# Substitutions in a minibinder against a DUF2383 protein

The target is a DUF2383 domain-containing protein from Gemmatimonadota.

Target sequence: MAPSRSSAAARTDEPSAADQGPLVFSDTLARTAAETCRQHERLSKLMALAVSTNELQAAHAMVDTIDLALAEAVKDFEKKCAKVPVAEAGDVRTTANAMWLAAREYLRRHSIAERASRLITQGDDTLGDLHFEYELEASALLGLKQATNNYQKLRPDTRS

Starting binder sequence: MSAAEEAAFLLRLLLRHIPWIRAQPEDDRRHHDPDDPDYRRRIRRSEREAAVLEEIADELFAILKELRREERERERERER

Co-folded model of the target and the binder:
Amino acid sequence: MAPSRSSAAARTDEPSAADQGPLVFSDTLARTAAETCRQHERLSKLMALAVSTNELQAAHAMVDTIDLALAEAVKDFEKKCAKVPVAEAGDVRTTANAMWLAAREYLRRHSIAERASRLITQGDDTLGDLHFEYELEASALLGLKQATNNYQKLRPDTRS
Amino acid sequence: MSAAEEAAFLLRLLLRHIPWIRAQPEDDRRHHDPDDPDYRRRIRRSEREAAVLEEIADELFAILKELRREERERERERER
């Protein structure tokens, strides 16, 4: 038992998390974050074109879908990458961590704004408070766009 | 979807995305100079677009309130 398990532990069935984890998860996070930004931009263009409500609903549903995928990518990166302290982080790891933090902040602001939207719109004239929460969400999304672009400059394959 | 539900959806959608439209040119990856004329022109364009959409949101809010009032009136008439 022990010699066999020692031999099995020395085989390739124990790939190092450091060998695979950071780049797979950070690249996925970057692609998902970039898609989030693109879907928001697409929805904004559709609103400017005054397309039908059905088309706007479909575009908004796509934003919702990518927000869920972003939340999954954030959780995966946190689990596999963010918990590993790095005293000598290179540029890729540093920009990945910044992107991860920006994605977390966007998702947090979105949750707050969505909650405020539900509590406020039921006959209250506090559109100003809702405007404020959406301004914070938009600022966080812009921060995510910037952090994602910085990462993609170092990992250009994630742009496609 | 009722007319009131549709107006409410459009209102929420506008309110969510107006600040995103306004924020886009400030952090364009190619523009770090606040005095760049192209950058300033894009900011002004985005501000004008956002202002138009804000007026539309205000009108939708008024329309939504009227639609909800009309629905309540029709409900009362049916109950009589």
């Amino acid at each position: 038992m022990a010699p066999s398990r020692s031999s099995a532990a020395a085989r390739t069935d124990e790939p190092s998390a450091a060998d695979q984890g950071p780049l797979v998860f950070s690249d996925t996070l970057a692609r998902t974050a970039a898609e989030t930004c693109r879907q928001h931009e697409r929805l904004s263009k559709l609103m400017a074109l005054a397309v039908s409500t059905n088309e706007l609903q479909a575009a908004h549903a796509m934003v919702d879908t990518i927000d869920l995928a972003l939340a999954e990518a954030v959780k995966d990166f946190e689990k596999k990458c963010a918990k590993v302290p790095v005293a000598e982080a290179g540029d890729v790891r540093t920009t990945a961590n910044a992107m991860w933090l920006a994605a977390r902040e966007y998702l947090r602001r979105h949750s707050i704004a969505e909650r405020a939207s539900r509590l406020i719109t039921q006959g209250d004239d506090t559109l100003g408070d809702l405007h404020f929460e959406y301004e914070l969400e938009a600022s966080a999304l812009l921060g995510l766009k910037q952090a994602t672009n910085n990462y993609q400059k170092l990992r250009p394959d994630t742009r496609s | 979807m009722s007319a009131a539900e549709e107006a409410a959806f459009l209102l929420r959608l506008l309110l969510r995305h107006i600040p995103w439209i306004r924020a886009q040119p400030e952090d364009d990856r190619r523009h770090h100079d606040p005095d760049d004329p192209d950058y300033r022109r894009r900011i002004r364009r985005s501000e004008r677009e956002a202002a138009v959409l804000e007026e539309i949101a205000d009108e939708l809010f008024a329309i939504l309130k009227e639609l909800r009032r009309e629905e309540r009136e029709r409900e009362r008439e049916r109950e009589r």

All structures and outcomes here are a model's predictions, plausible but untested by experiment.

## Round 1: R12I

Does the R12I variant show enhanced predicted affinity over the starting design?

Yes, greatly enhanced, and it becomes the running best. On the binder's first helix, R12 rests against target S117. Isoleucine keeps that contact and adds target I120, probably because a compact hydrophobic side chain suits this neighbor better than a charged one. On the binder's second helix, R68 gains a hydrogen bond to the I120 backbone.

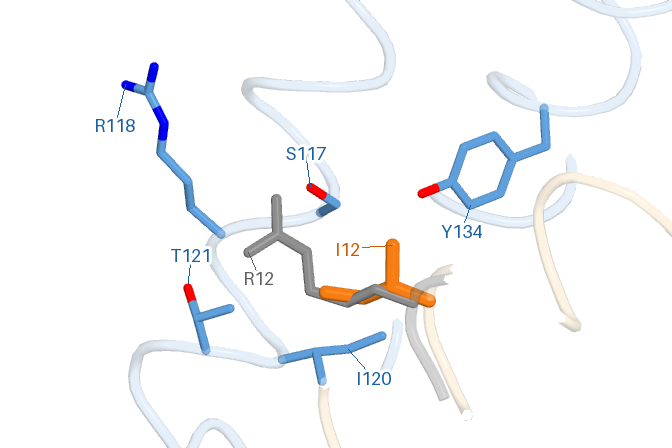
R12I, with the old side chain in gray, the new one in orange, and target S117, R118, I120, T121 and Y134 in blue. Only one of the repeated predictions is pictured each time, with dashes for its possible hydrogen bonds; the text follows the consensus of the predictions, so the two can differ.

## Round 2: I18L

Is I18L expected to increase the binder's affinity for the target?

No; a decrease is expected, so I18 stays. Neither side chain at this first-helix position makes lasting contact with the target, and the contacts leave the loss unexplained.

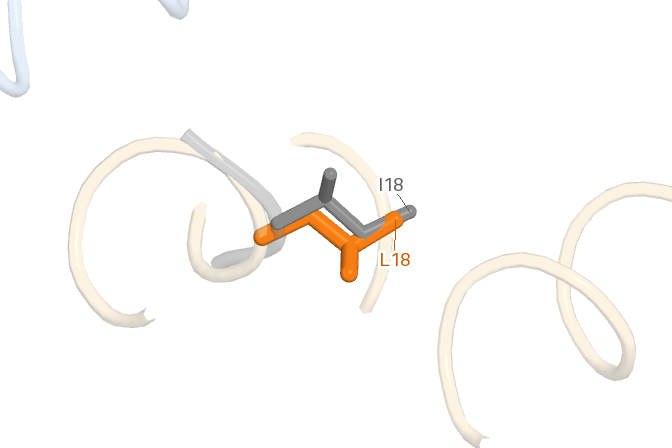
I18L, with no target residue near enough to draw.

## Round 3: L13A

Would swapping the running best for the L13A variant improve our hit?

No, a setback is predicted. L13, on the binder's first helix, sits against target L43, M47, L56 and H60, whereas alanine only grazes M47. It is probably too short to fill this largely hydrophobic patch.

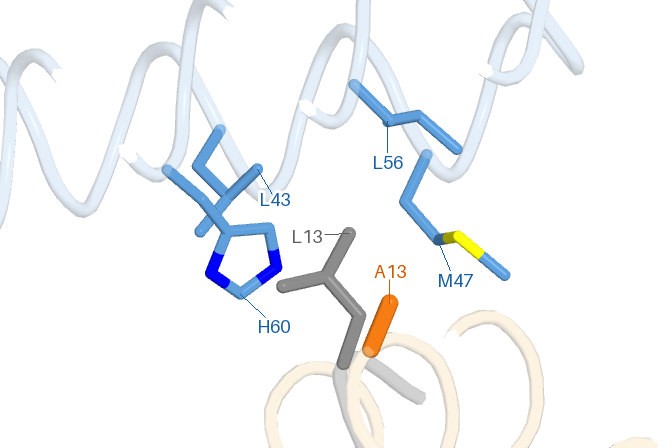
L13A beside target L43, M47, L56 and H60.

## Round 4: L13I

Does the L13I variant show enhanced modelled affinity over the running best?

No, comparable, and L13 stays. Isoleucine loses target L43 and L56 but still meets M47 and H60. Unlike alanine, it apparently covers enough of the patch.

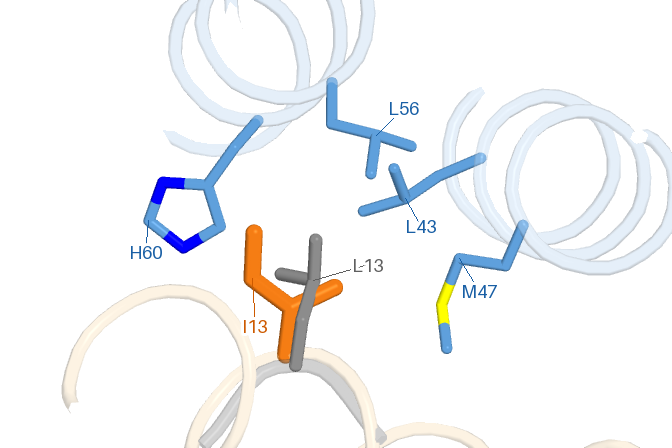
L13I beside target L43, M47, L56 and H60.

## Round 5: L13F, L14T, R16G, A23I

Are L13F, L14T, R16G and A23I together expected to increase affinity?

No; a decrease is expected. Along the binder's first helix, F13 keeps leucine's partners, and I23 settles against target A138, S139 and L142. However, T14 nearly lets go of target M47, and G16 gives up arginine's hydrogen bonds to target Y106 and H110 and its salt bridge with E137. These losses may outweigh the added packing, though no single substitution can be blamed.

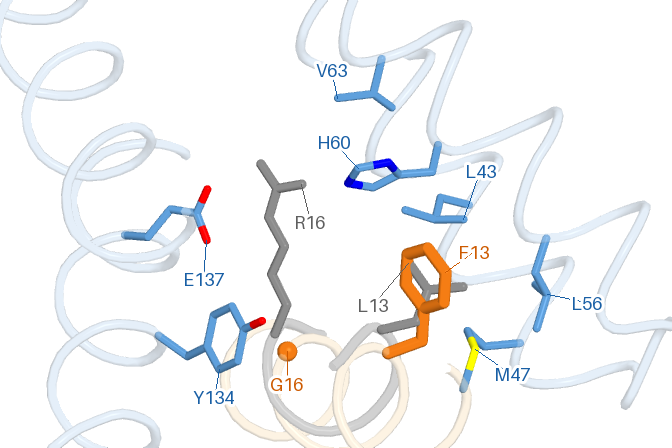
L13F and R16G with target residues including M47, H60, Y134 and E137.

## Round 6: L13F, L15I, Q24H, R68Y

Would adopting L13F, L15I, Q24H and R68Y improve our hit?

No, the model predicts a setback. Binder F13 leaves target L43 and M47 and picks up Q57, while binder F9 loses much of its packing, perhaps displaced by the new ring. In the binder's loop, H24 loses glutamine's hydrogen bond to target K145. Binder I15 adds target L130 and H131, and Y68 adds target T121 and Q122, so new contacts do not guarantee a better design.

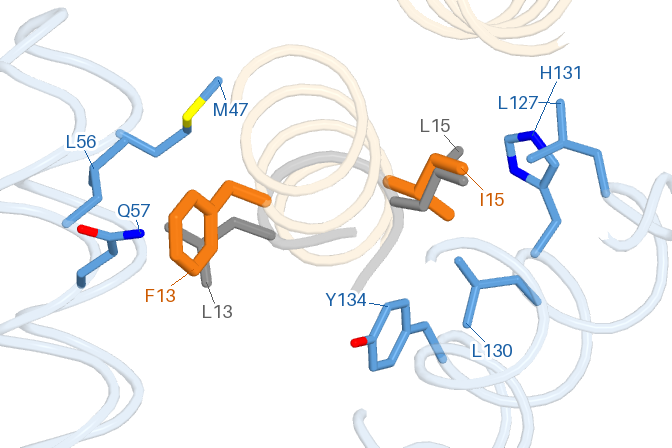
L13F and L15I with target residues including L56, Q57, L130 and H131.

## Round 7: F9R

Does the F9R variant show enhanced computed affinity over the running best?

No, comparable, so F9 remains. This first-helix ring lies across target T53, L56, Q57 and H60, while arginine merely brushes Q57. New polar contacts elsewhere, including a salt bridge from binder R16 to target D64, may compensate.

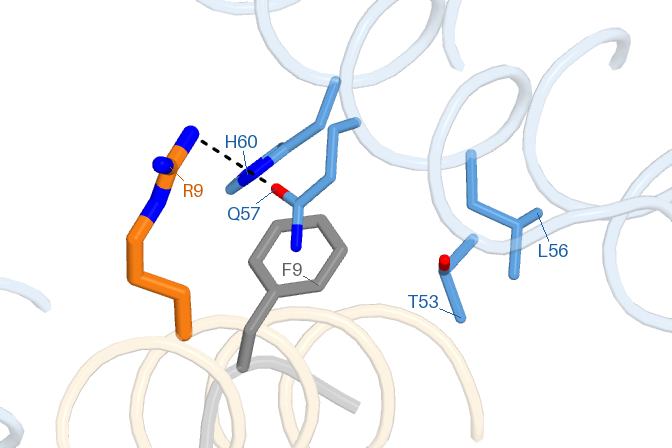
F9R near target T53, L56, Q57 and H60.

## Round 8: I12W, L13F, H17Y, K65R

Is combining I12W, L13F, H17Y and K65R expected to increase affinity?

No; a large decrease is expected. In the running best, binder I12 meets target S117 and I120, binder L13 and H17 share target L43 and M47, and second-helix K65 meets target D125. The variant cannot be placed reliably on the target, so its contacts are unknown. Three larger aromatic side chains close together may crowd the interface.

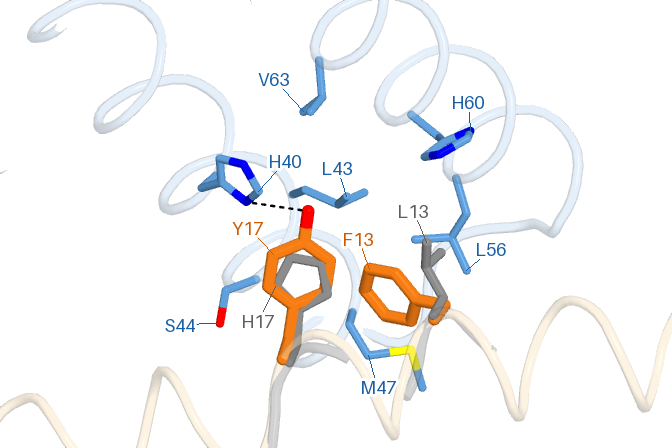
L13F and H17Y with target residues including H40, L43, M47 and L56.

## Round 9: L15V, R16Q, P19A, R42G

Would switching to L15V, R16Q, P19A and R42G improve our hit?

Yes, an improvement is predicted, and all four join R12I in the running best. Binder V15 trades target L127 for L130 and H131 while keeping Y134. Binder Q16 also stays against Y134, but loses arginine's hydrogen bonds and salt bridge. A19 retains target Y134 and E135 but not A138, and position 42, on the second helix, has no stable target contact before or after.

Proline interrupts helical hydrogen bonding, so replacing it may steady the first helix, but none of these substitutions is tested alone.

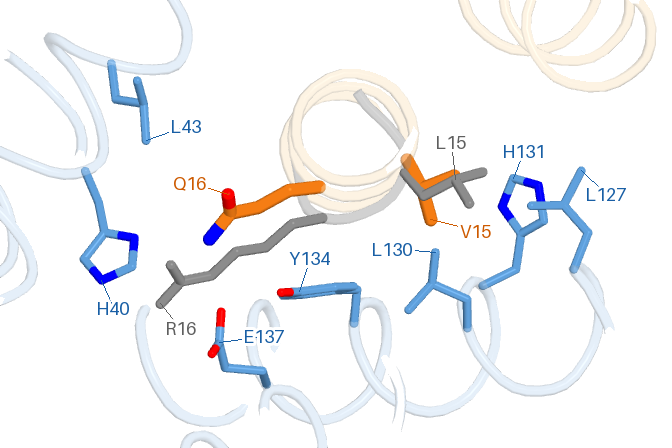
R16Q and L15V with target residues including L130, H131, Y134 and E137.

## Round 10: F61H

Does the F61H variant show enhanced predicted affinity over the running best?

No, comparable, and F61 is kept. Either ring reaches from the binder's second helix to target L127, suggesting that this contact tolerates some polarity.

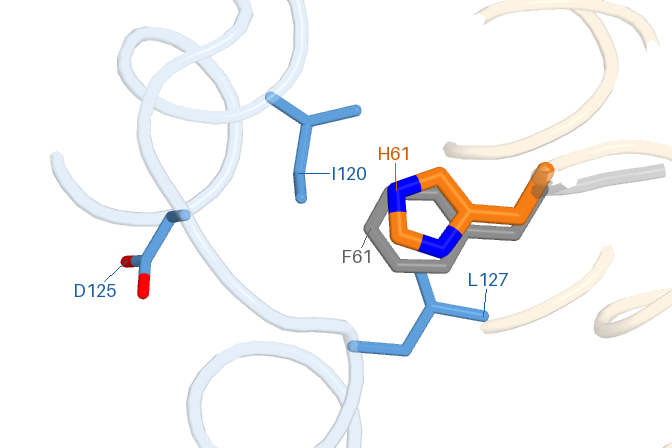
F61H near target I120, D125 and L127.

## Round 11: D27F

Is D27F expected to increase the binder's affinity?

No; little change is expected, and D27 stays. This loop aspartate has no lasting target partner, whereas phenylalanine lies against target L142 and Q146. Losses elsewhere, such as binder H17's packing against target S44, may cancel the gain.

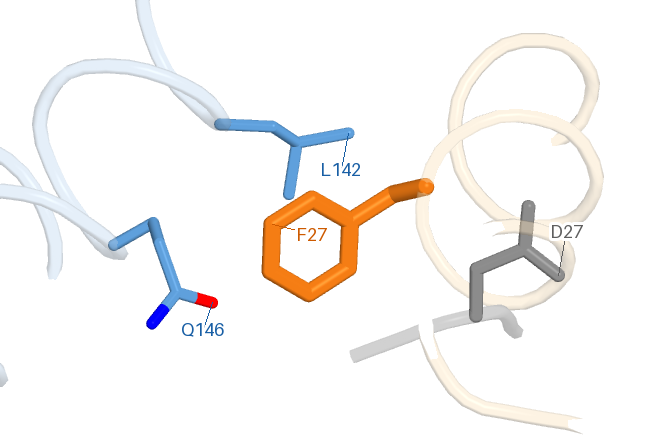
D27F near target L142 and Q146, with the old binder overlaid on the new pose.

## Round 12: A8E, L10V, R22G, E54N

Would taking on A8E, L10V, R22G and E54N improve our hit?

No, the computed result is a setback. On the binder's first helix, E8 gains a hydrogen bond to target T121, V10 remains peripheral like leucine, and G22 forfeits arginine's salt bridge with target E135. Second-helix N54 removes a negative charge near E135 but loses target H131. The missing bridge and glycine's tendency to loosen helices are plausible causes, though neither is isolated.

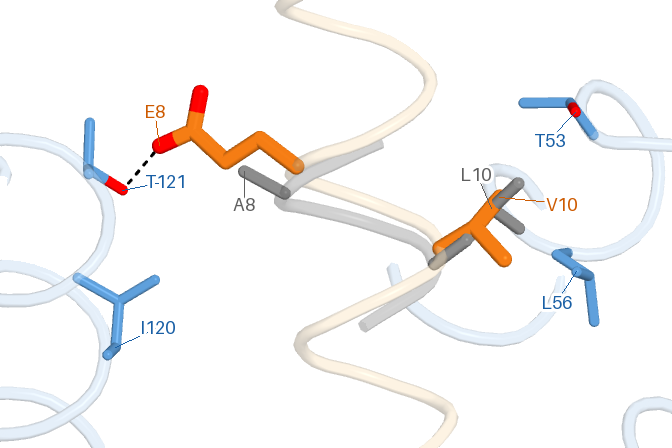
L10V and A8E with target T53, L56, I120 and T121.

## Round 13: L11Y, V15F, Q16Y, L64Y

Does the variant with L11Y, V15F, Q16Y and L64Y show enhanced modelled affinity?

No, sharply diminished. Binder Y11 and F15 keep their predecessors' partners, and Y16 extends to target H40, L43 and S44. On the second helix, Y64 gains a hydrogen bond to the target's I120 backbone, while R68 loses its own. The contacts hardly explain so large a drop; the combined bulk may strain the fit.

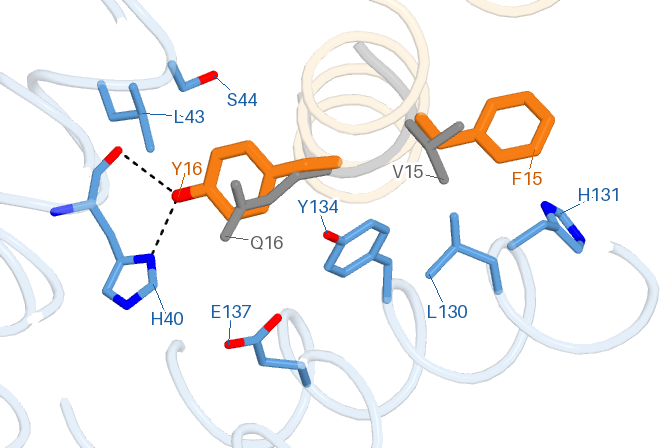
Q16Y and V15F with target residues including H40, S44, H131 and Y134.

## Round 14: Q16R, A19M, P25I, F61H

Are Q16R, A19M, P25I and F61H expected to increase affinity?

No; about the same affinity is expected, and none is kept. The restored binder R16 hydrogen-bonds to target H40 instead of its earlier partners. M19 adds target H131, loop residue 25 still has no steady partner, and H61 retains target L127. Losing the salt bridge between binder R22 and target E135 may offset the additions.

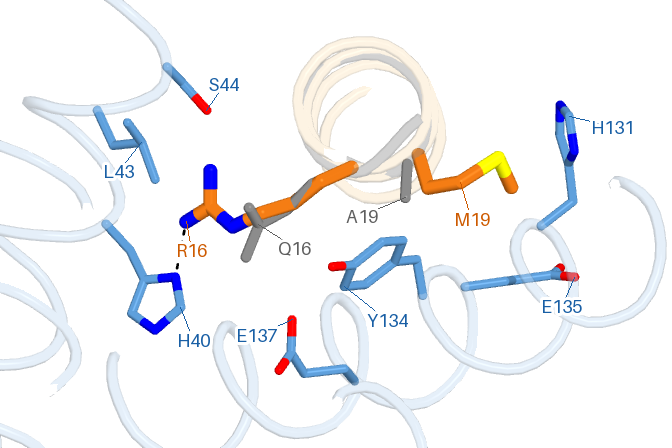
Q16R and A19M with target residues including H40, H131, Y134 and E135.

## Round 15: E49Q

Would swapping the running best for the E49Q variant improve our hit?

No, it is predicted to be a lateral change, and E49 stays. Neither residue at this second-helix position steadily engages the target, which may be why removing the charge matters little.

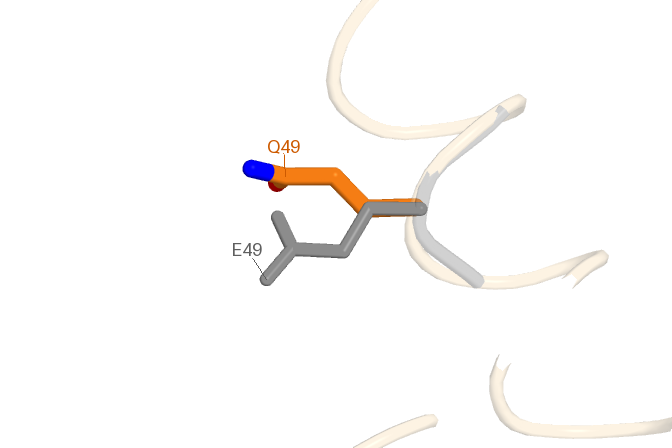
E49Q, with no target residue within drawing distance.

## Round 16: L10I

Does the L10I variant show enhanced computed affinity over the running best?

No, comparable, so L10 remains. Both isomers only skim target M47, T53 and L56, probably too lightly for their different branching to matter.

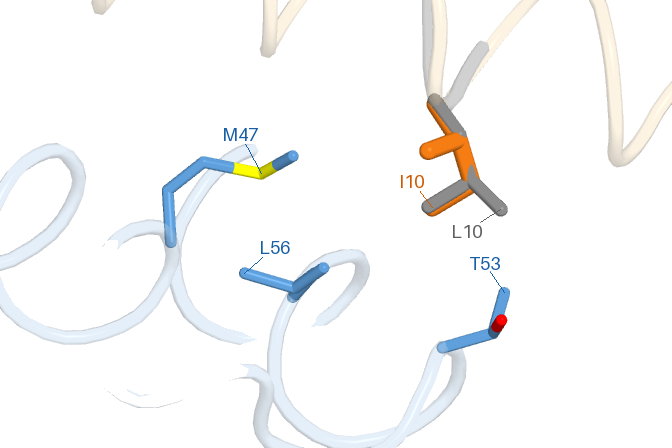
L10I near target M47, T53 and L56.

## Round 17: L13A, A19L, W20E, R68Q

Are L13A, A19L, W20E and R68Q expected to increase affinity?

No; a decrease is expected. Binder A13 again vacates most of its hydrophobic patch. First-helix W20 spans target E41, S44, L141 and L142, but glutamate keeps only S44. L19 adds target H131, and Q68 preserves arginine's hydrogen bonds to the backbone of target I120 and T121. Since L13A is unfavorable alone in an earlier background, the cost of W20E is uncertain.

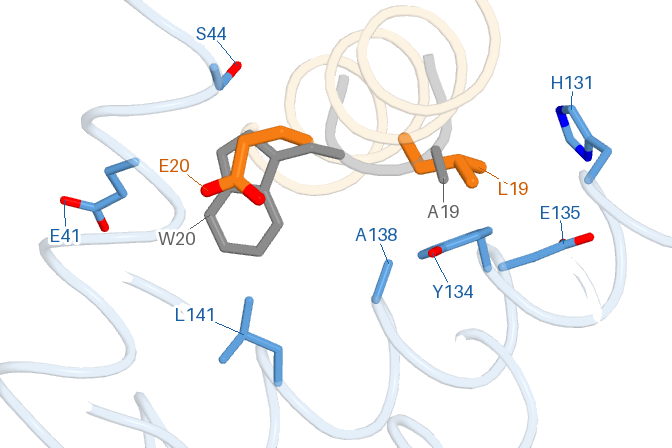
W20E and A19L with target residues including E41, S44, Y134 and L141.

## Round 18: F61V

Would replacing the running best with the F61V variant improve our hit?

No, the model sees a sideways move, and F61 stays. Valine still reaches target L127, suggesting that this contact does not need a ring.

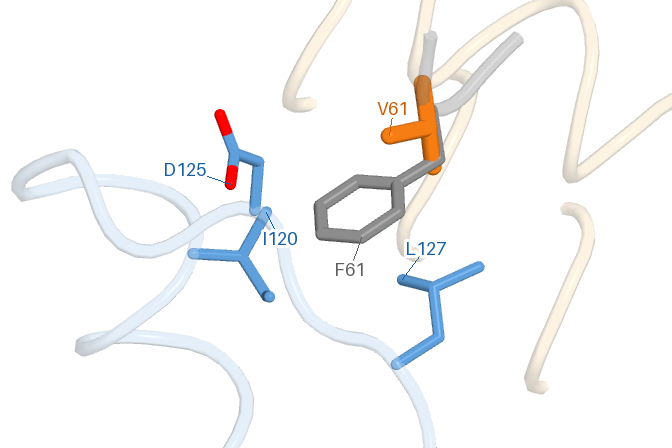
F61V near target I120, D125 and L127.

## R12I, L15V, R16Q, P19A and R42G together

The overall best design carries the substitutions from rounds 1 and 9. It is predicted to bind far better than the start, with a confidently modelled interface.

Final binder sequence: MSAAEEAAFLLILLVQHIAWIRAQPEDDRRHHDPDDPDYRRGIRRSEREAAVLEEIADELFAILKELRREERERERERER

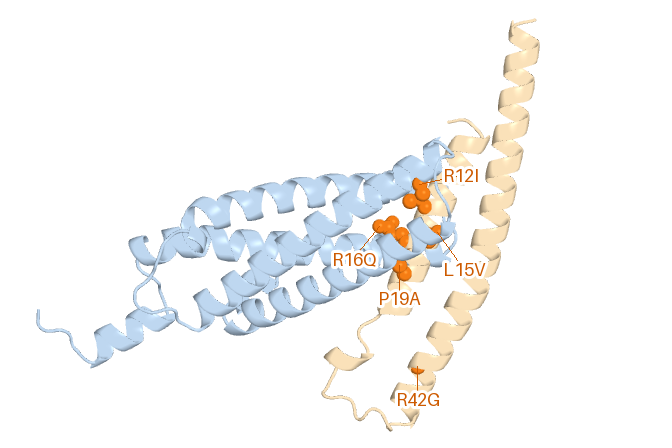
The final complex, with the target pale blue, the binder pale orange, and side chains that differ from the start as orange spheres.

The predictions favor an interface carried mainly by the binder's first helix. The clearest preferences are isoleucine over arginine at position 12, beside target S117, and leucine or isoleucine at 13, against the patch around target M47. Valine at 15, glutamine at 16 and alanine at 19 gather around target Y134 and are favored as a group, together with G42.

The best design also retains binder H17's hydrogen bonds to target S44, W20's broad aromatic packing, R22's salt bridge with target E135 and R68's hydrogen bonds to the target backbone, though none of these positions is tested alone. Binder position 9 tolerates arginine, and 61 accepts histidine or valine.

The predictions argue against alanine at binder position 13 and leucine at 18. They also disfavor the combinations that put phenylalanine at 13, glycine at 16 or 22, or glutamate at 20, and most strongly those that load several larger aromatic side chains onto the first helix at once.